# Fitting a nanobody to a FeoA-like domain

A tyrosine sits on one strand of the target, a ferrous iron transporter FeoA-like domain-containing protein, offering a broad aromatic face to a binding partner. With a nearby methionine and leucine, it forms a nonpolar patch bordered by charged side chains. The binder considered here is a nanobody (VHH) of 118 residues. All structures and outcomes are computed, and statements about binding reflect the quality of a predicted interface, untested by experiment.

Target sequence: MKTLRDVPVGAKALVKRIHGEGPLRRRIMDMGITKGTEVYVRKVAPLGDPVELTVRGYELSIRKNEAEAVEVEP

Starting nanobody: QWQLVESGGGLVQAGGSLRLSCTASGFTVSSYLMGWYRQTAGNEREWVAFIIPDGSTNYADSVKGRFTISRDNAKNTVYLQMNSLKPEDTAVYYCATIDTTRGGEISWGQGTPVTVSS

Predicted complex (target, then binder):
Amino acid sequence: MKTLRDVPVGAKALVKRIHGEGPLRRRIMDMGITKGTEVYVRKVAPLGDPVELTVRGYELSIRKNEAEAVEVEP
Amino acid sequence: QWQLVESGGGLVQAGGSLRLSCTASGFTVSSYLMGWYRQTAGNEREWVAFIIPDGSTNYADSVKGRFTISRDNAKNTVYLQMNSLKPEDTAVYYCATIDTTRGGEISWGQGTPVTVSS
Repeated sequence: MKTLRDVPVGAKALVKRIHGEGPLRRRIMDMGITKGTEVYVRKVAPLGDPVELTVRGYELSIRKNEAEAVEVEP
Repeated sequence: QWQLVESGGGLVQAGGSLRLSCTASGFTVSSYLMGWYRQTAGNEREWVAFIIPDGSTNYADSVKGRFTISRDNAKNTVYLQMNSLKPEDTAVYYCATIDTTRGGEISWGQGTPVTVSS
């Protein structure tokens, strides 16, 4: 399973599916990360947390566990 | 049907302030990401700010410290308070939401023009 954690800095990925517990999934979707959304990985902090993204033209900072829950298309 | 109606745009002097409103119907603004975008002539729409259901906000670098997004859940309305306005803020401002019930489609308002004169 490829997740946002596996996407290199500077690369884009297409969201395939959101995994995890209901509250985690809901928070990810509330931030606009849904199936079919293009996500650009802008940078990753030195400890792998947070991951900085561009989604739908806006910038997001997400936690490592959130990035691990977002499956992307290969 | 989800609808968004912007208001509050107009002509304002540089250094001035303006508050935009976006009243929603068909959904509850506290349940979805609400955002403001703007578009200048000859350019693509650019993101300005968002507020998500838990109340967290974020802003484009160009407006941080000058603009504030907020919401009034009783009125089902989102606001953009724009302070210290610059001529570069001249644009048509659009309210938007992400409809997660329909696969993440963006719903847009009609736009409200803002002109900042020098």

Residues are numbered sequentially along each chain, without an antibody numbering scheme. In the starting model, the binder's Leu33, Trp47, Phe50 and Ile98 gather around target Tyr58, while its Leu33 and Ile52 lie against target Met31. Binder Tyr37 and Gly104 form hydrogen bonds with target Arg56, and binder Asp54 forms a salt bridge with target Arg27. Each mutant is made from, and compared with, the working design, meaning the best sequence so far.

## CDR2 and the nonpolar patch

Once I52Q is introduced, the nanobody is predicted to become a much weaker binder. Ile52, in CDR2, rests against target Met31, and with glutamine in its place the model finds no reliable pose. In this setting, a polar amide apparently cannot make up for the lost hydrocarbon contact. The starting sequence remains the working design.

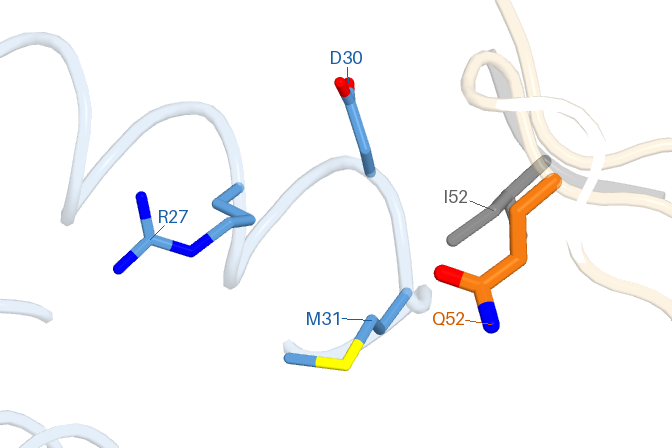
The I52Q change, with the old side chain in gray, the new one in orange, and target Arg27, Asp30 and Met31 in blue. The close-ups each come from a single predicted structure, whose polar contacts are dashed; some don't hold up in repeat predictions, and the text doesn't count them.

In the modelled complex, N58H is a strongly affinity-reducing change. The binder's Asn58, also in CDR2, forms a hydrogen bond to the backbone of target Glu59, whereas the histidine mutant cannot be placed with confidence. Histidine can form hydrogen bonds too, but its larger ring may hold the donor and acceptor in unsuitable positions for a partner fixed in a strand.

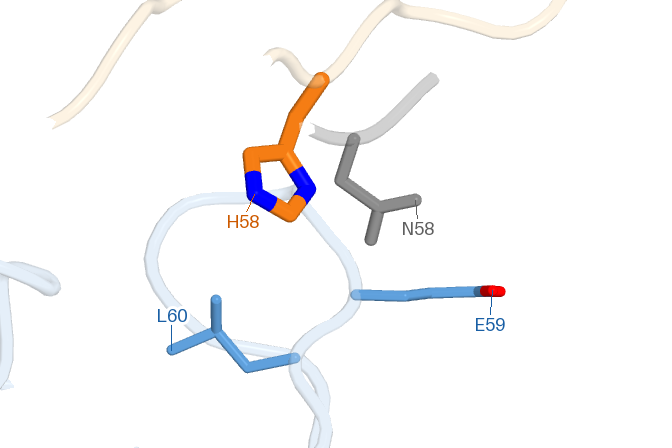
The N58H change beside target Glu59 and Leu60.

After I98K, the nanobody is expected to bind far more loosely. Ile98, in CDR3, lies against target Arg56 and Tyr58, and no dependable complex emerges with lysine. A plausible reading is that a compact, branched side chain suits this space, while lysine is long and flexible and brings a positive charge toward the target's arginine.

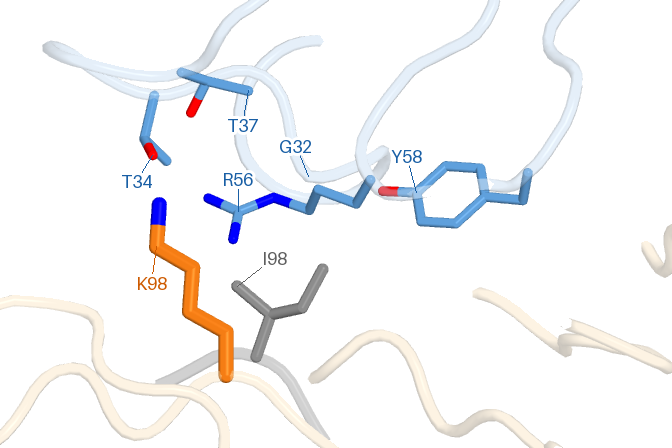
The I98K mutant laid onto the working design's pose, with target Gly32, Thr34, Thr37, Arg56 and Tyr58.

For I98Y, the prediction is a large reduction in binding. The same contacts with target Arg56 and Tyr58 are at stake, and again the mutant's placement is uncertain. Tyrosine is neutral, so charge alone cannot account for both results at binder position 98. Size and shape are the more likely common cause.

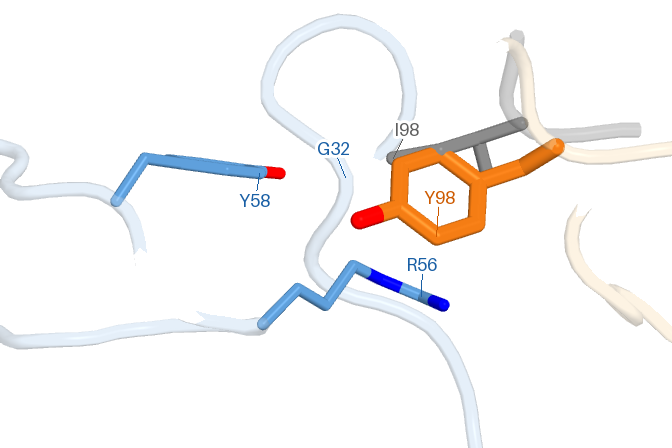
The I98Y mutant laid onto the working design's pose, with target Gly32, Arg56 and Tyr58.

The L33T mutant is predicted to bind the target much worse. Leu33, in CDR1, spans target Met31 and Tyr58, touching both the helix and the strand of the site. The threonine mutant has no well-defined binding mode, perhaps because its side chain is too short to bridge the two and places a hydroxyl in nonpolar surroundings.

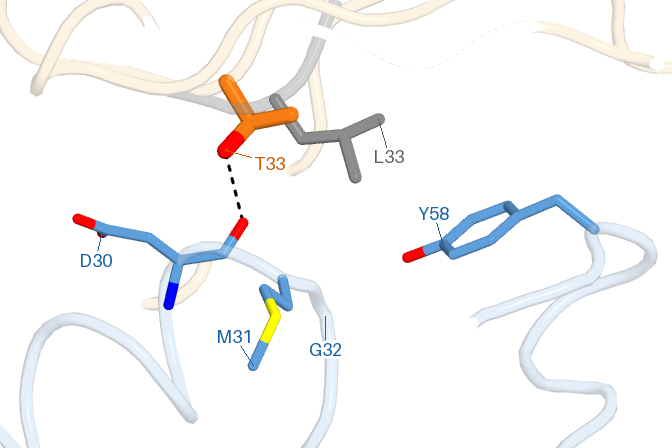
The L33T change among target Asp30, Met31, Gly32 and Tyr58.

N58T disfavors complex formation in the model. Where the binder's asparagine bonds to the backbone of target Glu59, threonine only grazes that residue. Its hydroxyl lies closer to the main chain than the asparagine amide does and probably falls short. Binder Thr100 gains a contact with target Thr34, but this evidently does not compensate.

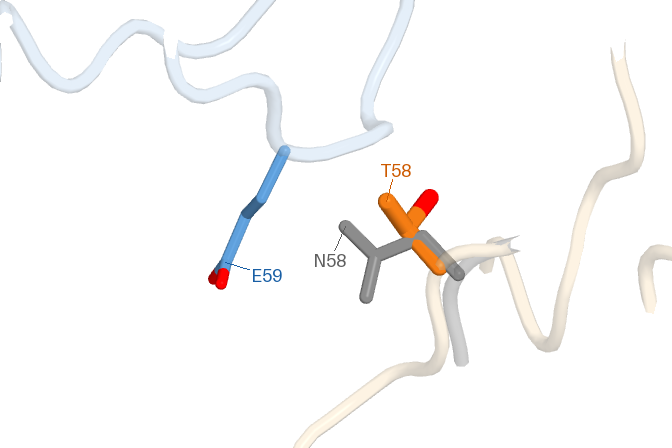
The N58T change beside target Glu59.

With I52Y in place, the nanobody becomes a far weaker binder by prediction. Isoleucine's contact with target Met31 gives way to a complex that cannot be reliably modelled. Aromatic rings often pair well with methionine, so the difficulty may be the room that a large, rigid ring requires at this point in CDR2.

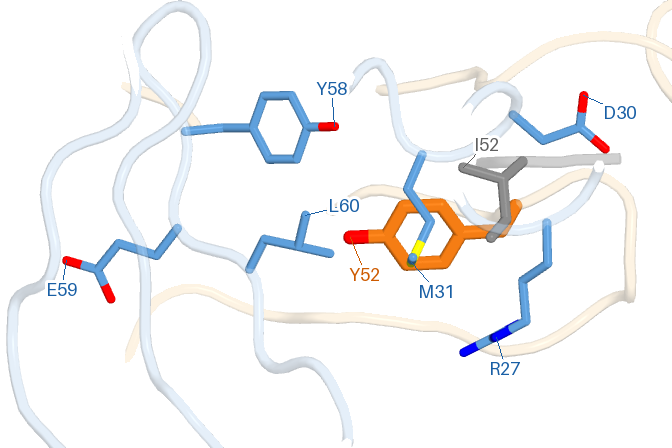
The I52Y change with target Arg27, Asp30, Met31, Tyr58, Glu59 and Leu60.

For the nanobody in complex with its target, N58D sharply reduces computed affinity. No trustworthy pose replaces the one in which binder Asn58 bonds to the backbone of target Glu59. Aspartate has nearly the shape of asparagine, but its charged side chain cannot donate a hydrogen bond and may be repelled by the glutamate. Taken together, the histidine, threonine and aspartate mutants suggest a need for both the reach and the chemistry of an amide. The working design is still the starting sequence.

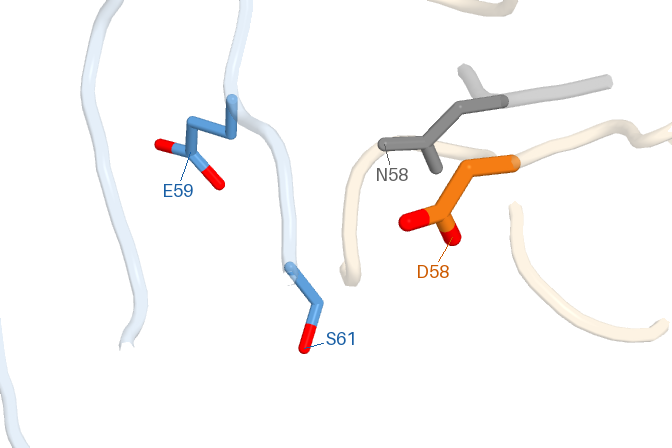
The N58D change beside target Glu59 and Ser61.

## The edges of CDR3 and CDR1

After I106F, the nanobody is predicted to bind more tightly. Ile106, in CDR3, hardly reaches target Arg56, whereas phenylalanine settles against it. An aromatic ring offers a broad surface to arginine's aliphatic stem and flat, positively charged head, which may explain the gain. I106F is carried forward into the working design.

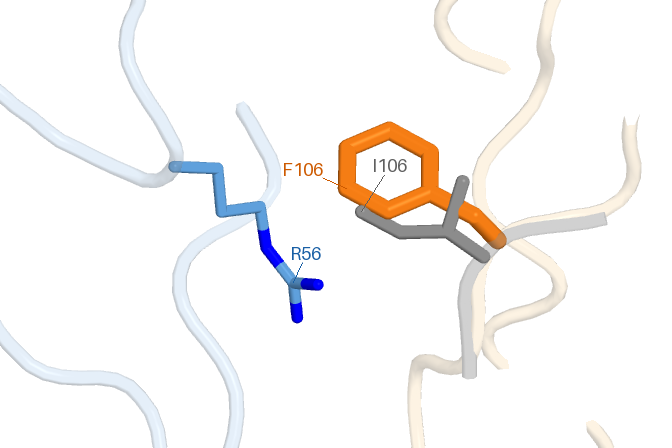
The I106F change beside target Arg56.

For Y32R, the computed result is greatly reduced binding. Neither tyrosine nor arginine at this CDR1 position keeps a persistent contact with the target, so local contacts do not explain the result. Elsewhere, binder Thr100 loses its contact with target Met29, which hints at an indirect effect on CDR3. The binder keeps Tyr32.

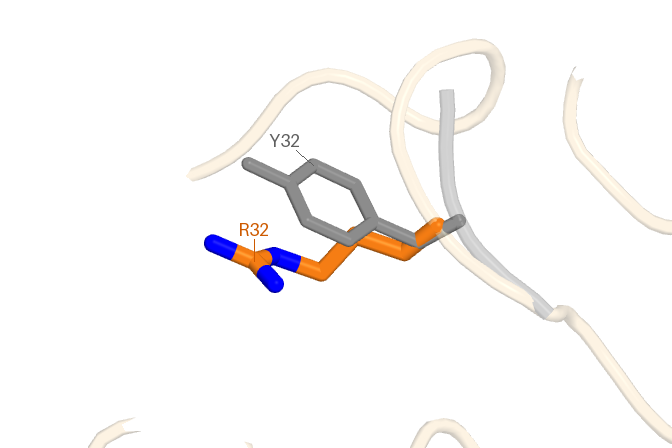
The Y32R change, with no target residue near enough to be drawn.

## Between the target's helix and strand

The I52Q mutant, now made in the presence of Phe106, is predicted to bind the target far better. Isoleucine touches only target Met31. Glutamine keeps that contact, extends to target Leu60 and forms a hydrogen bond to the backbone of target Ser61. Its methylene groups seem to serve the nonpolar patch while its amide reaches the strand.

The pose also shifts. Binder Tyr32 gains a contact with target Asp30, binder Leu33 with target Leu60, and binder Asn58 now packs against target Glu59. In exchange, binder Tyr37 loses its hydrogen bond to the backbone of target Arg56, and binder Phe50 and Pro53 leave target Leu60 and Asp30, respectively.

The same change is strongly unfavorable in the starting sequence, and the two backgrounds differ only at binder position 106. The predicted benefit of glutamine therefore depends on Phe106, possibly because the ring steadies an arrangement in which the amide finds a partner. The working design becomes I52Q/I106F.

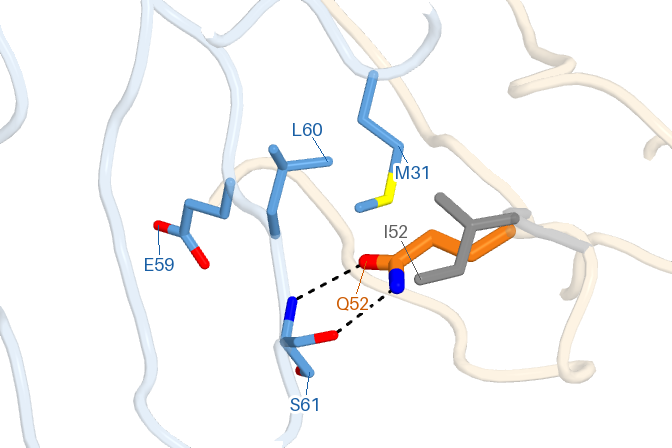
The I52Q change, with the previous binder laid onto the new pose beside target Met31, Glu59, Leu60 and Ser61.

## CDR3 and CDR1 along the helix and Tyr58

T101R is expected to leave complex formation essentially unaffected. Thr101, in CDR3, leans on target Arg26, while the substituted arginine makes no lasting contact with the target. Binder Ile98 meanwhile picks up a contact with target Asp30. Either the threonine contact contributes little or the gain offsets its loss. The change is not adopted.

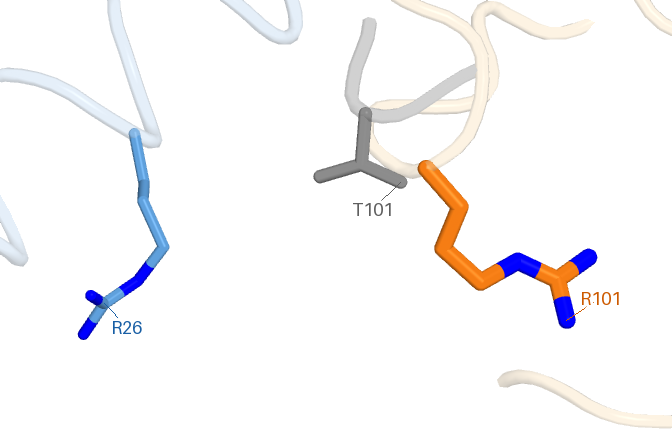
The T101R change beside target Arg26.

Once I98L is introduced, the nanobody is modelled as a much weaker binder. Its Ile98 lies against target Tyr58 in the working design, and the leucine mutant yields no convincing pose. The two side chains are isomers of similar hydrophobicity that branch at different carbons. Alongside the lysine and tyrosine results, this points to a requirement for isoleucine's particular shape, either to fit the target or to support CDR3.

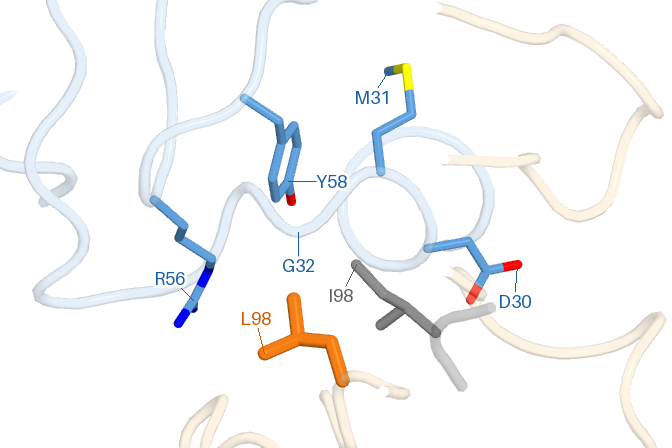
The I98L change among target Asp30, Met31, Gly32, Arg56 and Tyr58.

In the predicted complex, Y32V is an affinity-reducing change. In the current pose, binder Tyr32 forms a hydrogen bond to target Arg26 and rests against target Asp30, and valine maintains neither interaction. It has no hydroxyl and is probably too short to reach the helix. Since the long side chain of arginine also fares poorly in the earlier pose, the ring itself may matter, and tyrosine is retained.

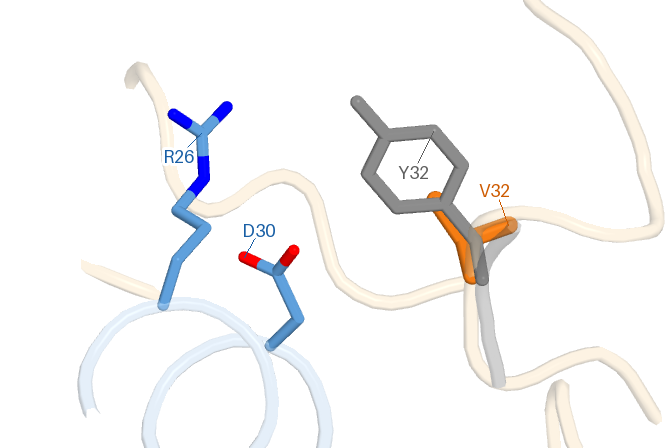
The Y32V change beside target Arg26 and Asp30.

After F106L, the nanobody is expected to bind much more loosely. Binder Phe106 now lies against target Tyr58, whereas leucine finds no stable contact with the target. The hydrogen bond from the backbone of binder Gly104 to target Arg56 disappears as well. With both isoleucine and leucine inferior to phenylalanine, hydrophobicity alone seems insufficient, and the ring's reach and flat face may help hold CDR3 against the target.

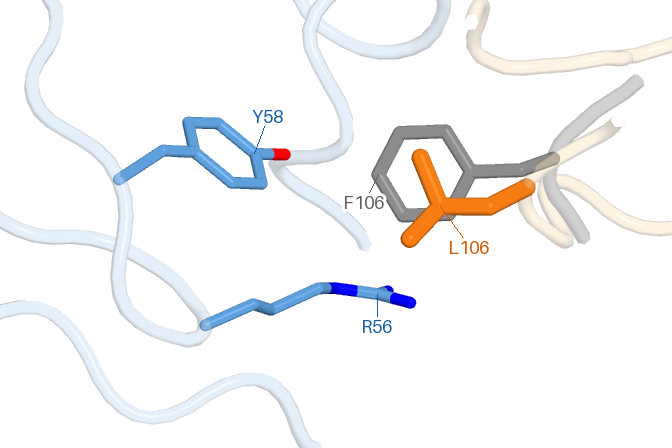
The F106L change beside target Arg56 and Tyr58.

For L33V, the model indicates a large loss of binding. Binder Leu33 touches target Met31, Tyr58 and Leu60, but valine retains only the methionine, and binder Gln52 loses its own contact with that residue. Valine is nonpolar and about the size of threonine, so insufficient length is the simplest explanation that covers both mutants at this position. Leucine stays.

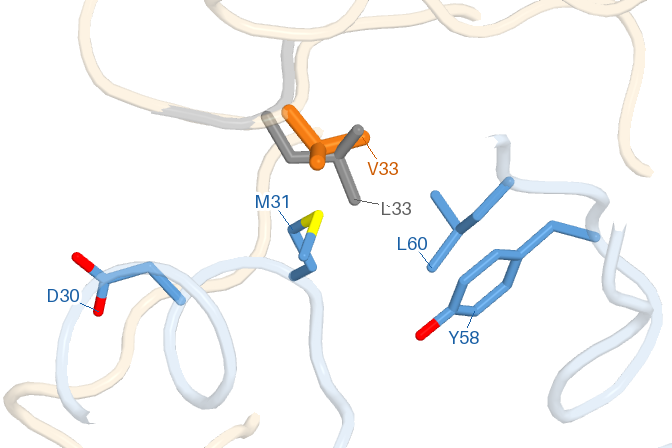
The L33V change among target Asp30, Met31, Tyr58 and Leu60.

## The interface as a whole

The best design overall is I52Q/I106F. Its interface is modelled with confidence, and it is predicted to bind far better than the starting nanobody.

Final sequence: QWQLVESGGGLVQAGGSLRLSCTASGFTVSSYLMGWYRQTAGNEREWVAFIQPDGSTNYADSVKGRFTISRDNAKNTVYLQMNSLKPEDTAVYYCATIDTTRGGEFSWGQGTPVTVSS

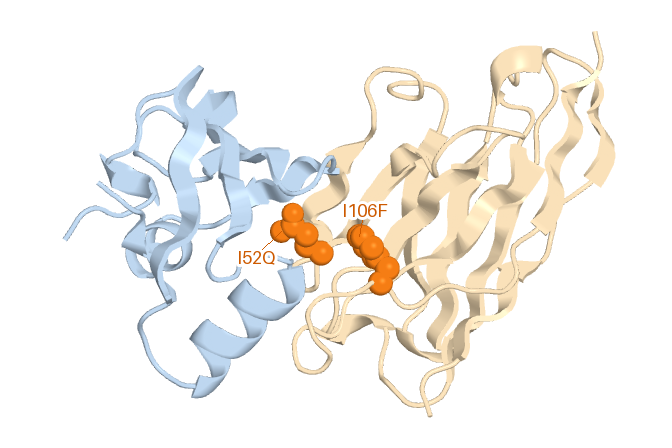
The whole final complex, with the target in pale blue, the binder in pale orange and the side chains changed by I52Q/I106F as orange spheres.

The predictions favor a binder that covers target Tyr58, Met31 and Leu60 with closely fitted nonpolar side chains. On this nanobody, that means leucine at position 33 to span the patch, isoleucine at 98 and an aromatic ring at 106. Binder Trp47 and Phe50 complete the enclosure of the tyrosine, although no mutant tests them.

Around that center, the predictions favor neutral hydrogen-bonding groups with adequate reach. Binder Asn58 and Gln52 engage the target strand from Glu59 to Ser61, with glutamine favored only alongside Phe106. Binder Tyr32 and Thr100 meet the target helix around Arg26 and Asp30, and the backbone of binder Gly104 bonds to target Arg56. Binder position 101 appears more permissive, at least toward arginine.

The changes to avoid, by the same predictions, are shorter side chains at binder position 33, loss of the ring at 32 or 106, and a bulky ring at 52, though the latter is tested only in the starting sequence. Even close substitutes, such as aspartate for Asn58 or leucine for Ile98, are disfavored in the binder. This target appears to want a precise fit on its nonpolar patch and well-placed amides along the adjoining strand.